The target is the copper resistance protein CopC from a Chthoniobacterales bacterium: MSHLSALAAALTLLALQTSALAHSTLDRSEPKDGAILKELPNEIRIWFTEPIKVGLSTVEARNEAGHQIDRQDLRADKKEPVLVSLSLLPNLGVGTYRVSWTAVAQDMHVSKGSYSFRITP

The starting binder is a nanobody, numbered sequentially along its chain: EVKLVESGGGLVQPGGSLRLSCAASGSISGDLNMGWYRQTPGKQRDLVADILSPNKILYGDSVKGRFTISRDNTKNTVYLQMNSLKPEDTAVYYCYGHRDGGGDYWGQGTQVTVSS

The two are predicted to dock like this:
Amino acid sequence: MSHLSALAAALTLLALQTSALAHSTLDRSEPKDGAILKELPNEIRIWFTEPIKVGLSTVEARNEAGHQIDRQDLRADKKEPVLVSLSLLPNLGVGTYRVSWTAVAQDMHVSKGSYSFRITP
Amino acid sequence: EVKLVESGGGLVQPGGSLRLSCAASGSISGDLNMGWYRQTPGKQRDLVADILSPNKILYGDSVKGRFTISRDNTKNTVYLQMNSLKPEDTAVYYCYGHRDGGGDYWGQGTQVTVSS
């Protein structure tokens, strides 16, 4: 009785833990959400809570007019598996930029999000 | 270090054609991505065309359908074929090079003037 109950509780907790760990969401970014910058970055960097499958994931950067201003070169860092980078085009002007992402975790779970930063004079 | 040298600029009448070339030399081991940007006085550089990767090309909205970028990897040279030229295309055209982890490189620019 107690052994079967303990095993069932352990399996339930393990399943809940694996479900909770299955999501890969935004942990932090550079530029961060809401950042105000005077200098143009040459790339954006995003740390996810878990590694993502870069080949199945997307990250896009767009200017206020809705034009994509990244090089479509999403890549994982060789030393930090949760870190991805995306190079930006060299013609960024002042204004608000939106970064949108669709992340596919190693277990194929999908999450989406966006954030923004601003470039000022 | 990478050096970019543009050629092929000049004066052309509206509706005419022109072909720009940009040769890359120097430390070009590894992948160098190349493109074209243009600038008129007092304005920021605008995207003309960029070969983001071997099978991904991005064009500026105002040049789509009129300009074509191409590359000869054996010569490390990128070309810009400019057709149906308009006075609004008058600018200094800059060759641009991008290398992951390395740097961004710019040519000195070549003037294109579209005028009757």

The site centers on a CopC loop bearing Arg71, Gln72, Asp73 and Arg75, and on a neighboring stretch bearing Leu89, Pro90 and Asn91. In the nanobody's CDR2, Asp50 forms a salt bridge with target Arg71, and Leu52 packs against Arg71 and Gln72. In CDR3, His98 also rests on Arg71, while Tyr96 joins framework residues Tyr37 and Trp106 around target Pro90.

All structures and effects described here are computed, not measured. Each design is built on the baseline, the best sequence so far, and compared with it.

## Design 1: Charge in CDR3

Here's my read on N33A, D100P and G101R: probably a gain in affinity. Binder Asp100 sits near target Asp73, and proline, which only grazes Asp73 and Arg75, plausibly relieves that repulsion. Position 33 brushes Arg71 before and after, while the new Arg101 brings a like charge near target Arg75. Credit cannot be divided, and all three substitutions enter the baseline.

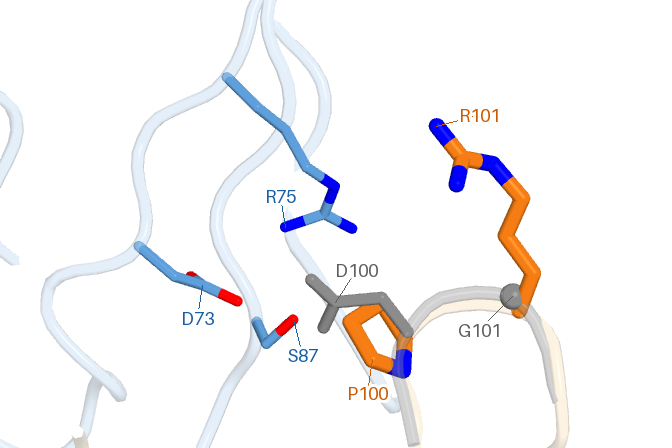
D100P and G101R near Asp73, Arg75 and Ser87, with old side chains in gray, new ones in orange and target residues in blue. These views use one predicted model apiece and draw its polar contacts as dashes; the discussion ignores those that don't recur across predictions.

## Design 2: Positions 50, 52, 96 and 100

Per the model, binding after D50G, L52F, Y96F and P100T falls far below the baseline. No reliable pose emerges. Glycine cannot replace Asp50's salt bridge to target Arg71, a likely cost, though the side chains packing on Gln72 and Pro90 change too.

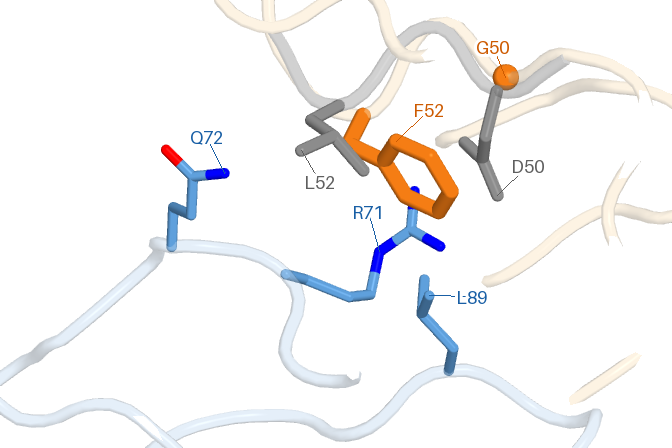
L52F and D50G, laid onto the baseline pose, beside target Arg71, Gln72 and Leu89.

## Design 3: Hydrophobic side chains

Benchmarked against the baseline, the variant with N55G, L58I, R99L and P100M ranks higher for predicted binding. Ile58 packs on target Leu89, which leucine only skimmed. Met100 likewise turns proline's light touch into packing against Asp73 and Arg75, perhaps because its flexible, uncharged chain can lie along both. Positions 55 and 99 make no lasting contact before or after. All four are carried forward.

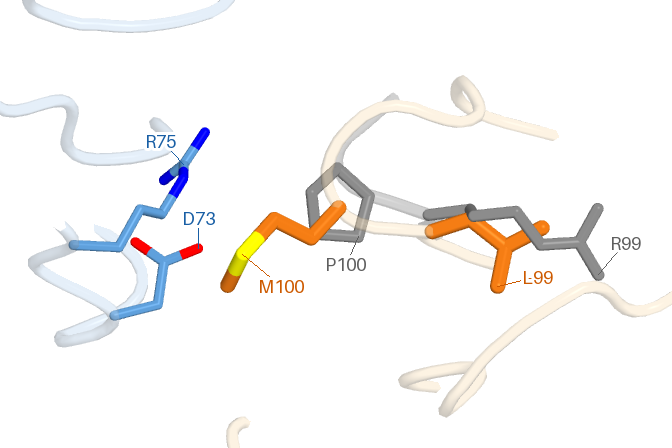
P100M and R99L with target Asp73 and Arg75.

## Design 4: Both flanks of the site

Carrying D50S, I51L, Y96R and H98M, the binder is predicted to be severely impaired relative to the baseline, and it cannot be placed with confidence. Asp50, His98 and, lightly, Ile51 all meet target Arg71, while Tyr96 covers Pro90. Disturbing both patches at once may leave too little to orient the nanobody.

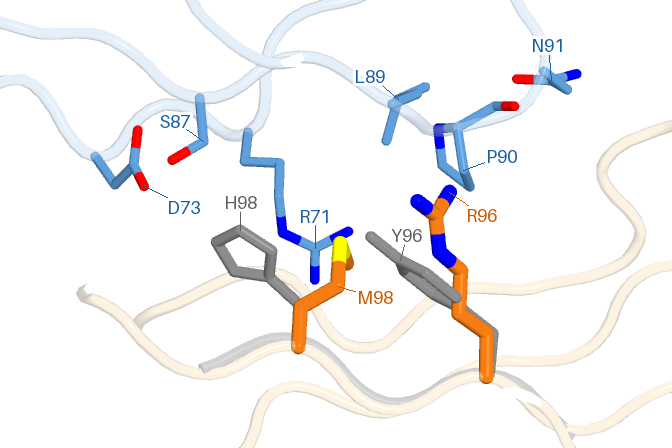
H98M and Y96R, laid onto the baseline pose, near target Arg71, Ser87 and Pro90.

## Design 5: Exchanging rings

Together, D50Y, L52I and Y96H render the binder much less potent in the prediction, with no dependable pose. Tyrosine offers target Arg71 bulk in place of a negative charge, isoleucine reshapes the contact with Gln72, and histidine gives Pro90 a smaller, more polar ring. Any of these could contribute.

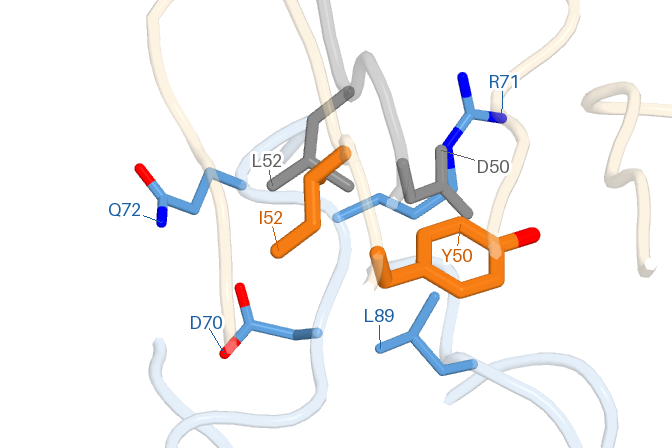
L52I and D50Y beside target Asp70, Arg71, Gln72 and Leu89.

## Design 6: Remodeling CDR2

My read on D50S, L52F, K56G and I58F is a large predicted loss in affinity. The nanobody adopts a different pose. Phe52 now lies on target His109, Phe58 on Thr102, Val110 and Lys112, and Ser50 grazes Val110, while Gly56 loses lysine's faint contact with Gln72. The new aromatic packing apparently does not make up for leaving Arg71 and Leu89.

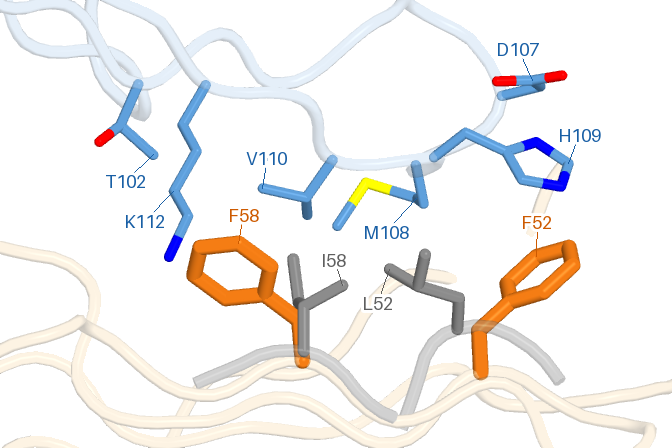
L52F and I58F, with the old binder laid onto the new pose, near target Thr102, His109, Val110 and Lys112.

## Design 7: Positions 52 and 104

Modeled binding after L52M and D104N moves downward from the baseline. Met52 keeps target Arg71 but lets go of Gln72, and the pose shifts. Asn104 gains packing on Pro90, and binder Leu47 and Asp50 reach Leu89. However, Ile58 leaves Leu89, Met100 leaves Arg75, and framework Asp61 loses its hydrogen bond to target His67. The exchange seems to cost more than it returns.

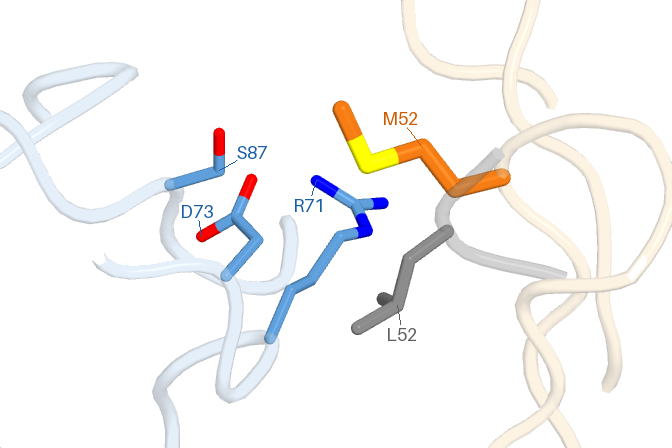
L52M, with the old binder laid onto the new pose, near target Arg71, Asp73 and Ser87.

## Design 8: Around Leu89 and Pro90

Against the baseline, the I58V, Y96H and D104Y variant ranks far lower for predicted binding. Its pose is uncertain. Valine shortens the side chain that reaches target Leu89, and histidine shrinks the ring on Pro90, so the hydrophobic patch may be poorly covered. Tyr104 replaces an aspartate with no steady partner.

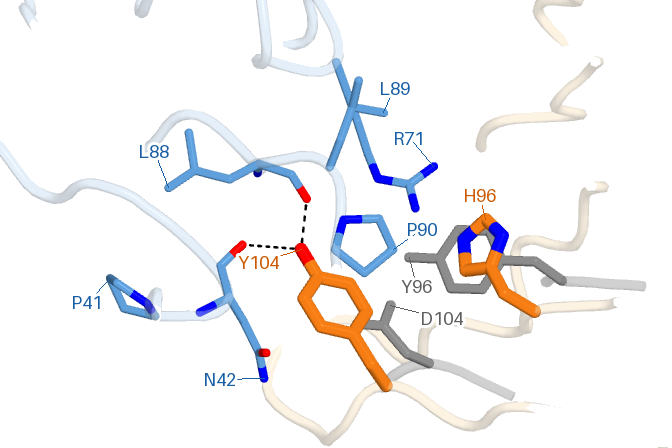
D104Y and Y96H near target Asn42, Leu89 and Pro90.

## Design 9: Moving charges

With L52E, I58L and R101F, the binder is expected to bind far more weakly than the baseline. Glutamate might seem a match for target Arg71, but it replaces Leu52's nonpolar packing and puts another acid near binder Asp50. Leu58 restores a residue that hardly reached Leu89, and Phe101 removes the like charge near Arg75. Without a trustworthy pose, the cause stays open.

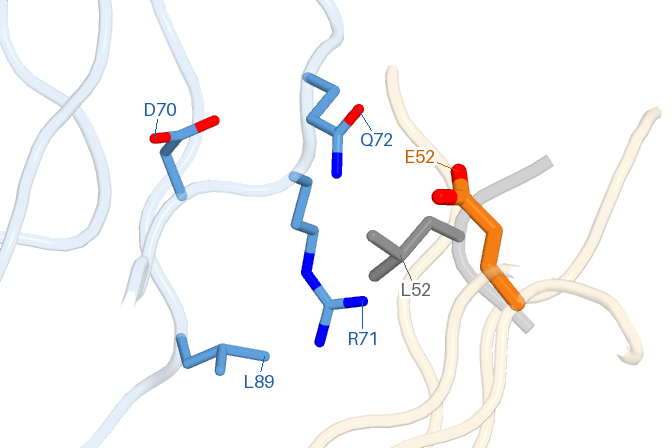
L52E beside target Asp70, Arg71, Gln72 and Leu89.

## Design 10: An amide, an amine and a ring

D50Q, Y96K and D104Y leave the binder far less potent by prediction, and no convincing complex forms. Glutamine can hydrogen-bond but cannot balance the charge of target Arg71. Lysine lacks the flat face that Tyr96 presents to Pro90, and a tyrosine at 104 does not appear to compensate.

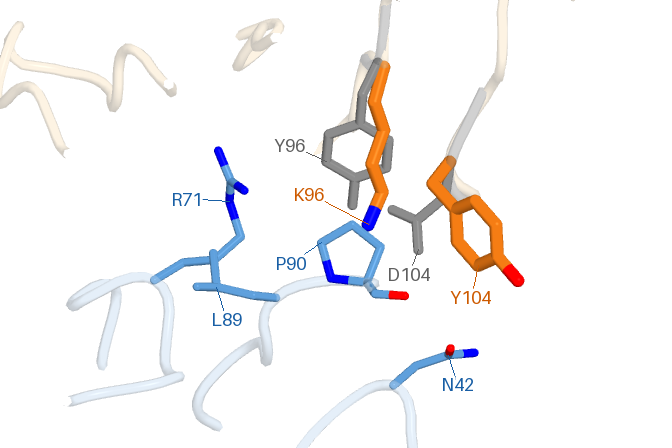
D104Y and Y96K, laid onto the baseline pose, near target Asn42, Leu89 and Pro90.

## Design 11: Small changes in shape

Here's my read on A33G, D50S and I58L: probably a large loss in affinity. The pose is unresolved. Ala33 only brushes target Arg71, and leucine at 58 is compatible with the starting pose, so suspicion falls mainly on the missing Asp50 salt bridge.

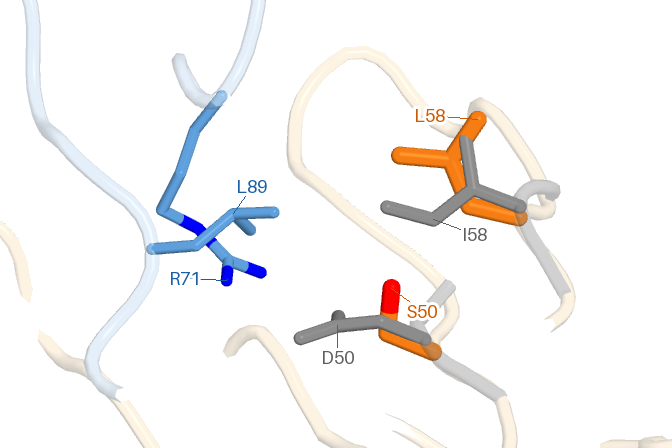
I58L and D50S, laid onto the baseline pose, with target Arg71 and Leu89.

## Design 12: Aromatics in all three loops

Per the model, binding after A33F, L52F and R101H drops steeply from the baseline. No clear pose remains. Ala33 and Leu52 both border target Arg71, so two phenylalanines may crowd it. Any benefit of trading Arg101 for histidine near target Arg75 is hidden.

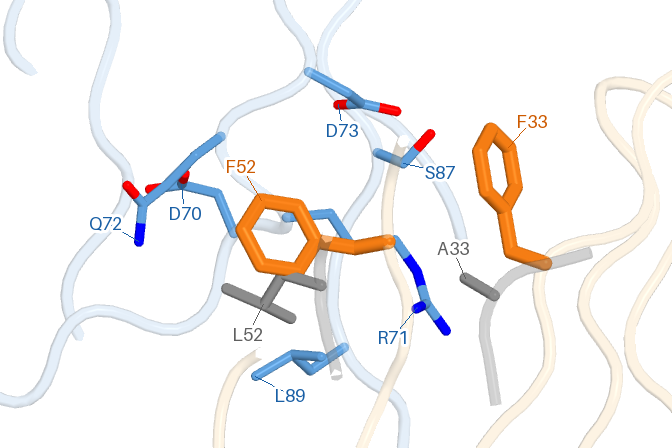
L52F and A33F near target Arg71, Gln72 and Asp73.

## Design 13: Positions 33, 58 and 100

Benchmarked against the baseline, the A33F, I58L and M100Q variant ranks far lower for predicted binding. Yet Phe33 packs on target Arg71, and Gln100 hydrogen-bonds to Asp73 while still lying against Arg75. Binder Ile51 gains a backbone hydrogen bond to Arg71, and His98 reaches Ser87. On the other side, Leu58 only grazes Leu89, and Asp61 loses target His67. These contacts do not explain so large a drop.

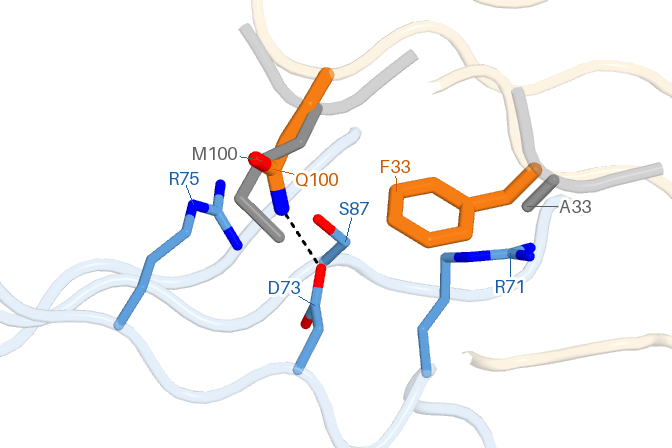
M100Q and A33F with target Arg71, Asp73, Arg75 and Ser87.

## Design 14: A polar CDR3

Carrying L52Y, H98Q, M100E and R101S, the binder is heavily impaired in predicted binding relative to the baseline. No pose is well supported. Tyr52 and Gln98 alter two residues that pack on target Arg71. Glu100 returns an acid to the vicinity of Asp73, which may offset removing Arg101's charge near Arg75.

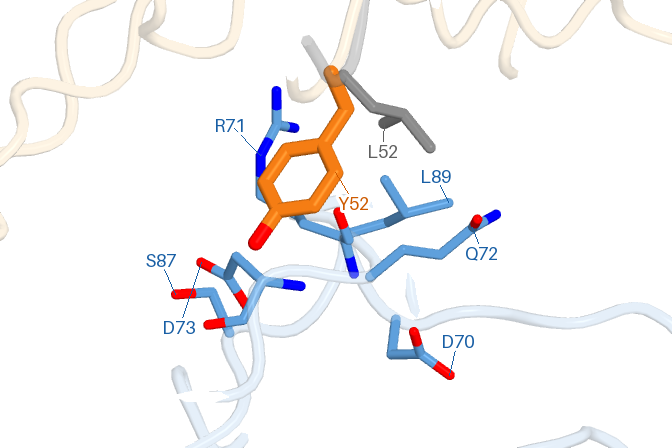
L52Y, laid onto the baseline pose, near target Arg71, Gln72 and Asp73.

## Design 15: Removing and adding a glycine

S53G and G102R render the binder more potent than the baseline in the prediction. Ser53 has no steady contact, whereas Gly53 forms a backbone-to-backbone hydrogen bond with target Arg71. Binder Ile51 also bonds to Arg71 through its backbone, Pro54 packs on Gln72, and Asp31 forms a salt bridge with Arg75. Arg101 moves away from Arg75, while the His98 contact with Arg71 and the Asp61 bond to His67 disappear.

Glycine's backbone freedom may let CDR2 settle closer. Arg102 has no stable partner, although an indirect role is possible. Both substitutions join the baseline.

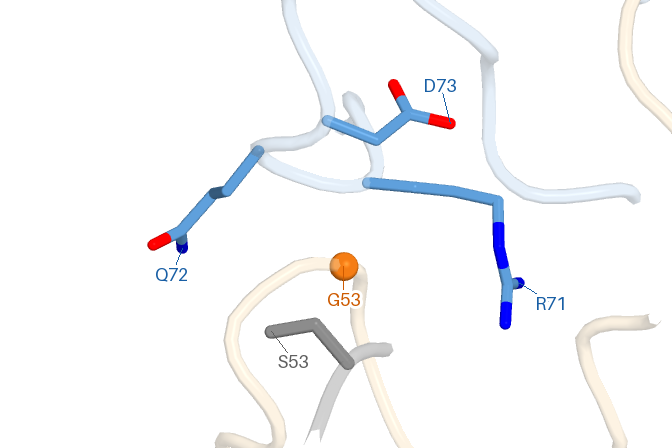
S53G, with the old binder laid onto the new pose, beside target Arg71, Gln72 and Asp73.

## Design 16: Partners for Arg75

My read on D31N and M100E is a probable loss in affinity. Asn31 gives up the salt bridge to target Arg75. Glu100 forms its own, but loses methionine's packing on Asp73 and Ser85. Binder His98 moves from Asn42 back to Arg71, and Arg101 loses a backbone hydrogen bond to Glu43 as it leaves the like charge of Arg45. Relocating the acid seems to cost CDR3 some of its fit.

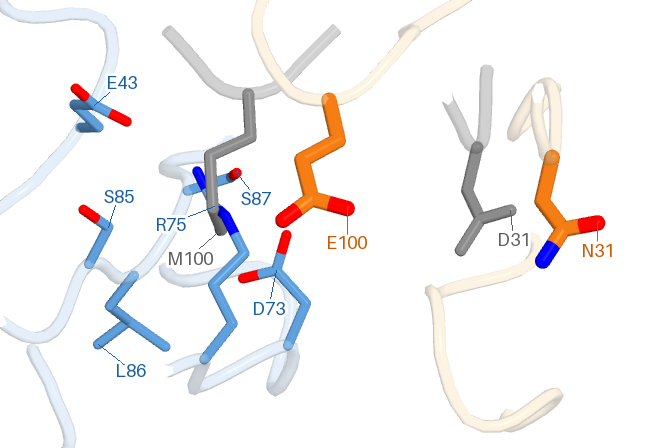
M100E and D31N near target Asp73, Arg75 and Ser85.

## Design 17: A positive charge in CDR2

Modeled binding after D50A, L52R and G103S moves sharply below the baseline, with no credible pose. Target Arg71 loses its acidic partner and is offered another arginine in place of Leu52, a plausible source of repulsion. Ser103 replaces a glycine that only skims Asn42.

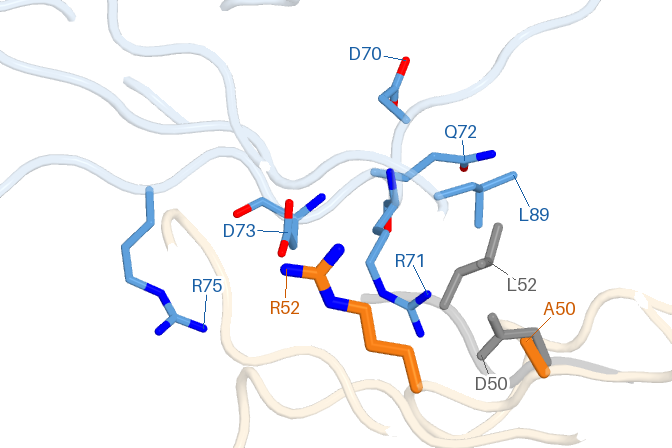
L52R and D50A, laid onto the baseline pose, near target Arg71, Gln72 and Leu89.

## Design 18: Positions 53, 58, 96 and 104

Set against the baseline, the G53E, I58V, Y96S and D104L variant ranks far lower for predicted binding. Its placement is unreliable. Glu53 may hinder the backbone's approach to target Arg71, while Val58 and Ser96 offer less surface to Leu89 and Pro90. Leu104 replaces an aspartate that lightly touches Asn42 and Pro90.

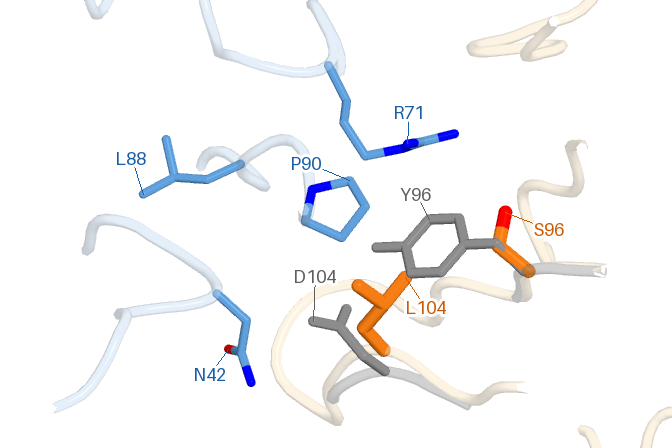
D104L and Y96S, laid onto the baseline pose, near target Asn42, Leu88 and Pro90.

## Design 19: Serine and two aspartates

With G53S, M100D and G103D, the binder is predicted to be greatly impaired relative to the baseline. None of the three new residues holds a steady contact. The backbone bonds from positions 51 and 53 to target Arg71 vanish, as do Pro54's packing on Gln72 and Asp31's salt bridge, and Arg101 returns toward Arg75. This largely undoes the rearrangement in design 15, consistent with a role for Gly53, though losing Met100's packing may matter as well.

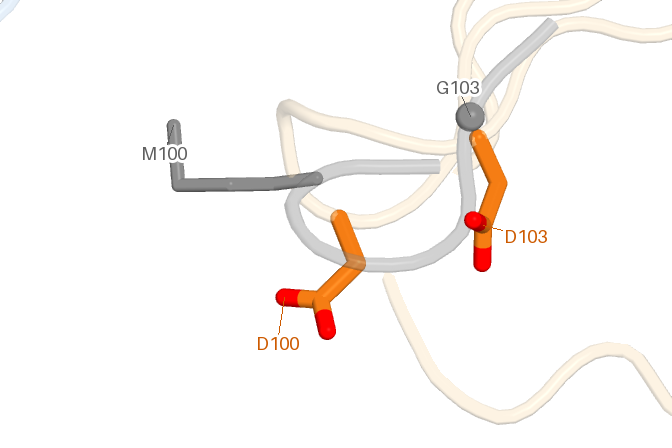
M100D and G103D, with the old binder laid onto the new pose and no target residue close enough to be drawn.

## The resulting nanobody

Design 15 is the best overall, with far better predicted binding than the start and a confidently modeled interface. It carries N33A, S53G, N55G, L58I, R99L, D100M, G101R and G102R.

Its sequence is: EVKLVESGGGLVQPGGSLRLSCAASGSISGDLAMGWYRQTPGKQRDLVADILGPGKIIYGDSVKGRFTISRDNTKNTVYLQMNSLKPEDTAVYYCYGHLMRRGDYWGQGTQVTVSS

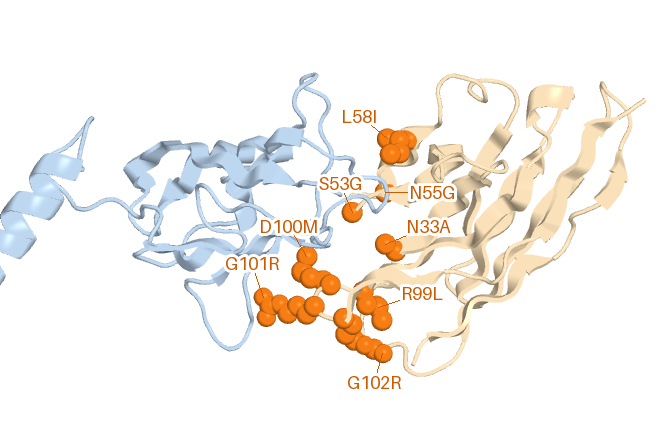
The final complex, with the target in pale blue, the binder in pale orange and side chains that differ from the start as orange spheres.

## What CopC wants from a binder

The predictions favor surrounding target Arg71 with an acid at binder position 50, a leucine at 52 that also covers Gln72, and backbone hydrogen bonds from Ile51 and a glycine at 53. Target Leu89 and Pro90 suit nonpolar packing, supplied by Ile58 and the rings of Tyr37, Tyr96 and Trp106.

Around target Arg75, they favor an acid at 31 and a long, uncharged methionine at 100, lying across Asp73, Arg75 and Ser85. Binder His98 packs on Asn42 and hydrogen-bonds to Ser87. Arg101 forms a salt bridge with Asp77 and hydrogen bonds with Glu43 and Ser85, despite nearby Arg45.

The changes to avoid are removing the charge at 50, replacing Leu52, Ile58 or Tyr96, and exchanging Met100 for an acid or glutamine. Every design that does so has weaker predicted binding, although each carries several substitutions, so no single position is proven essential.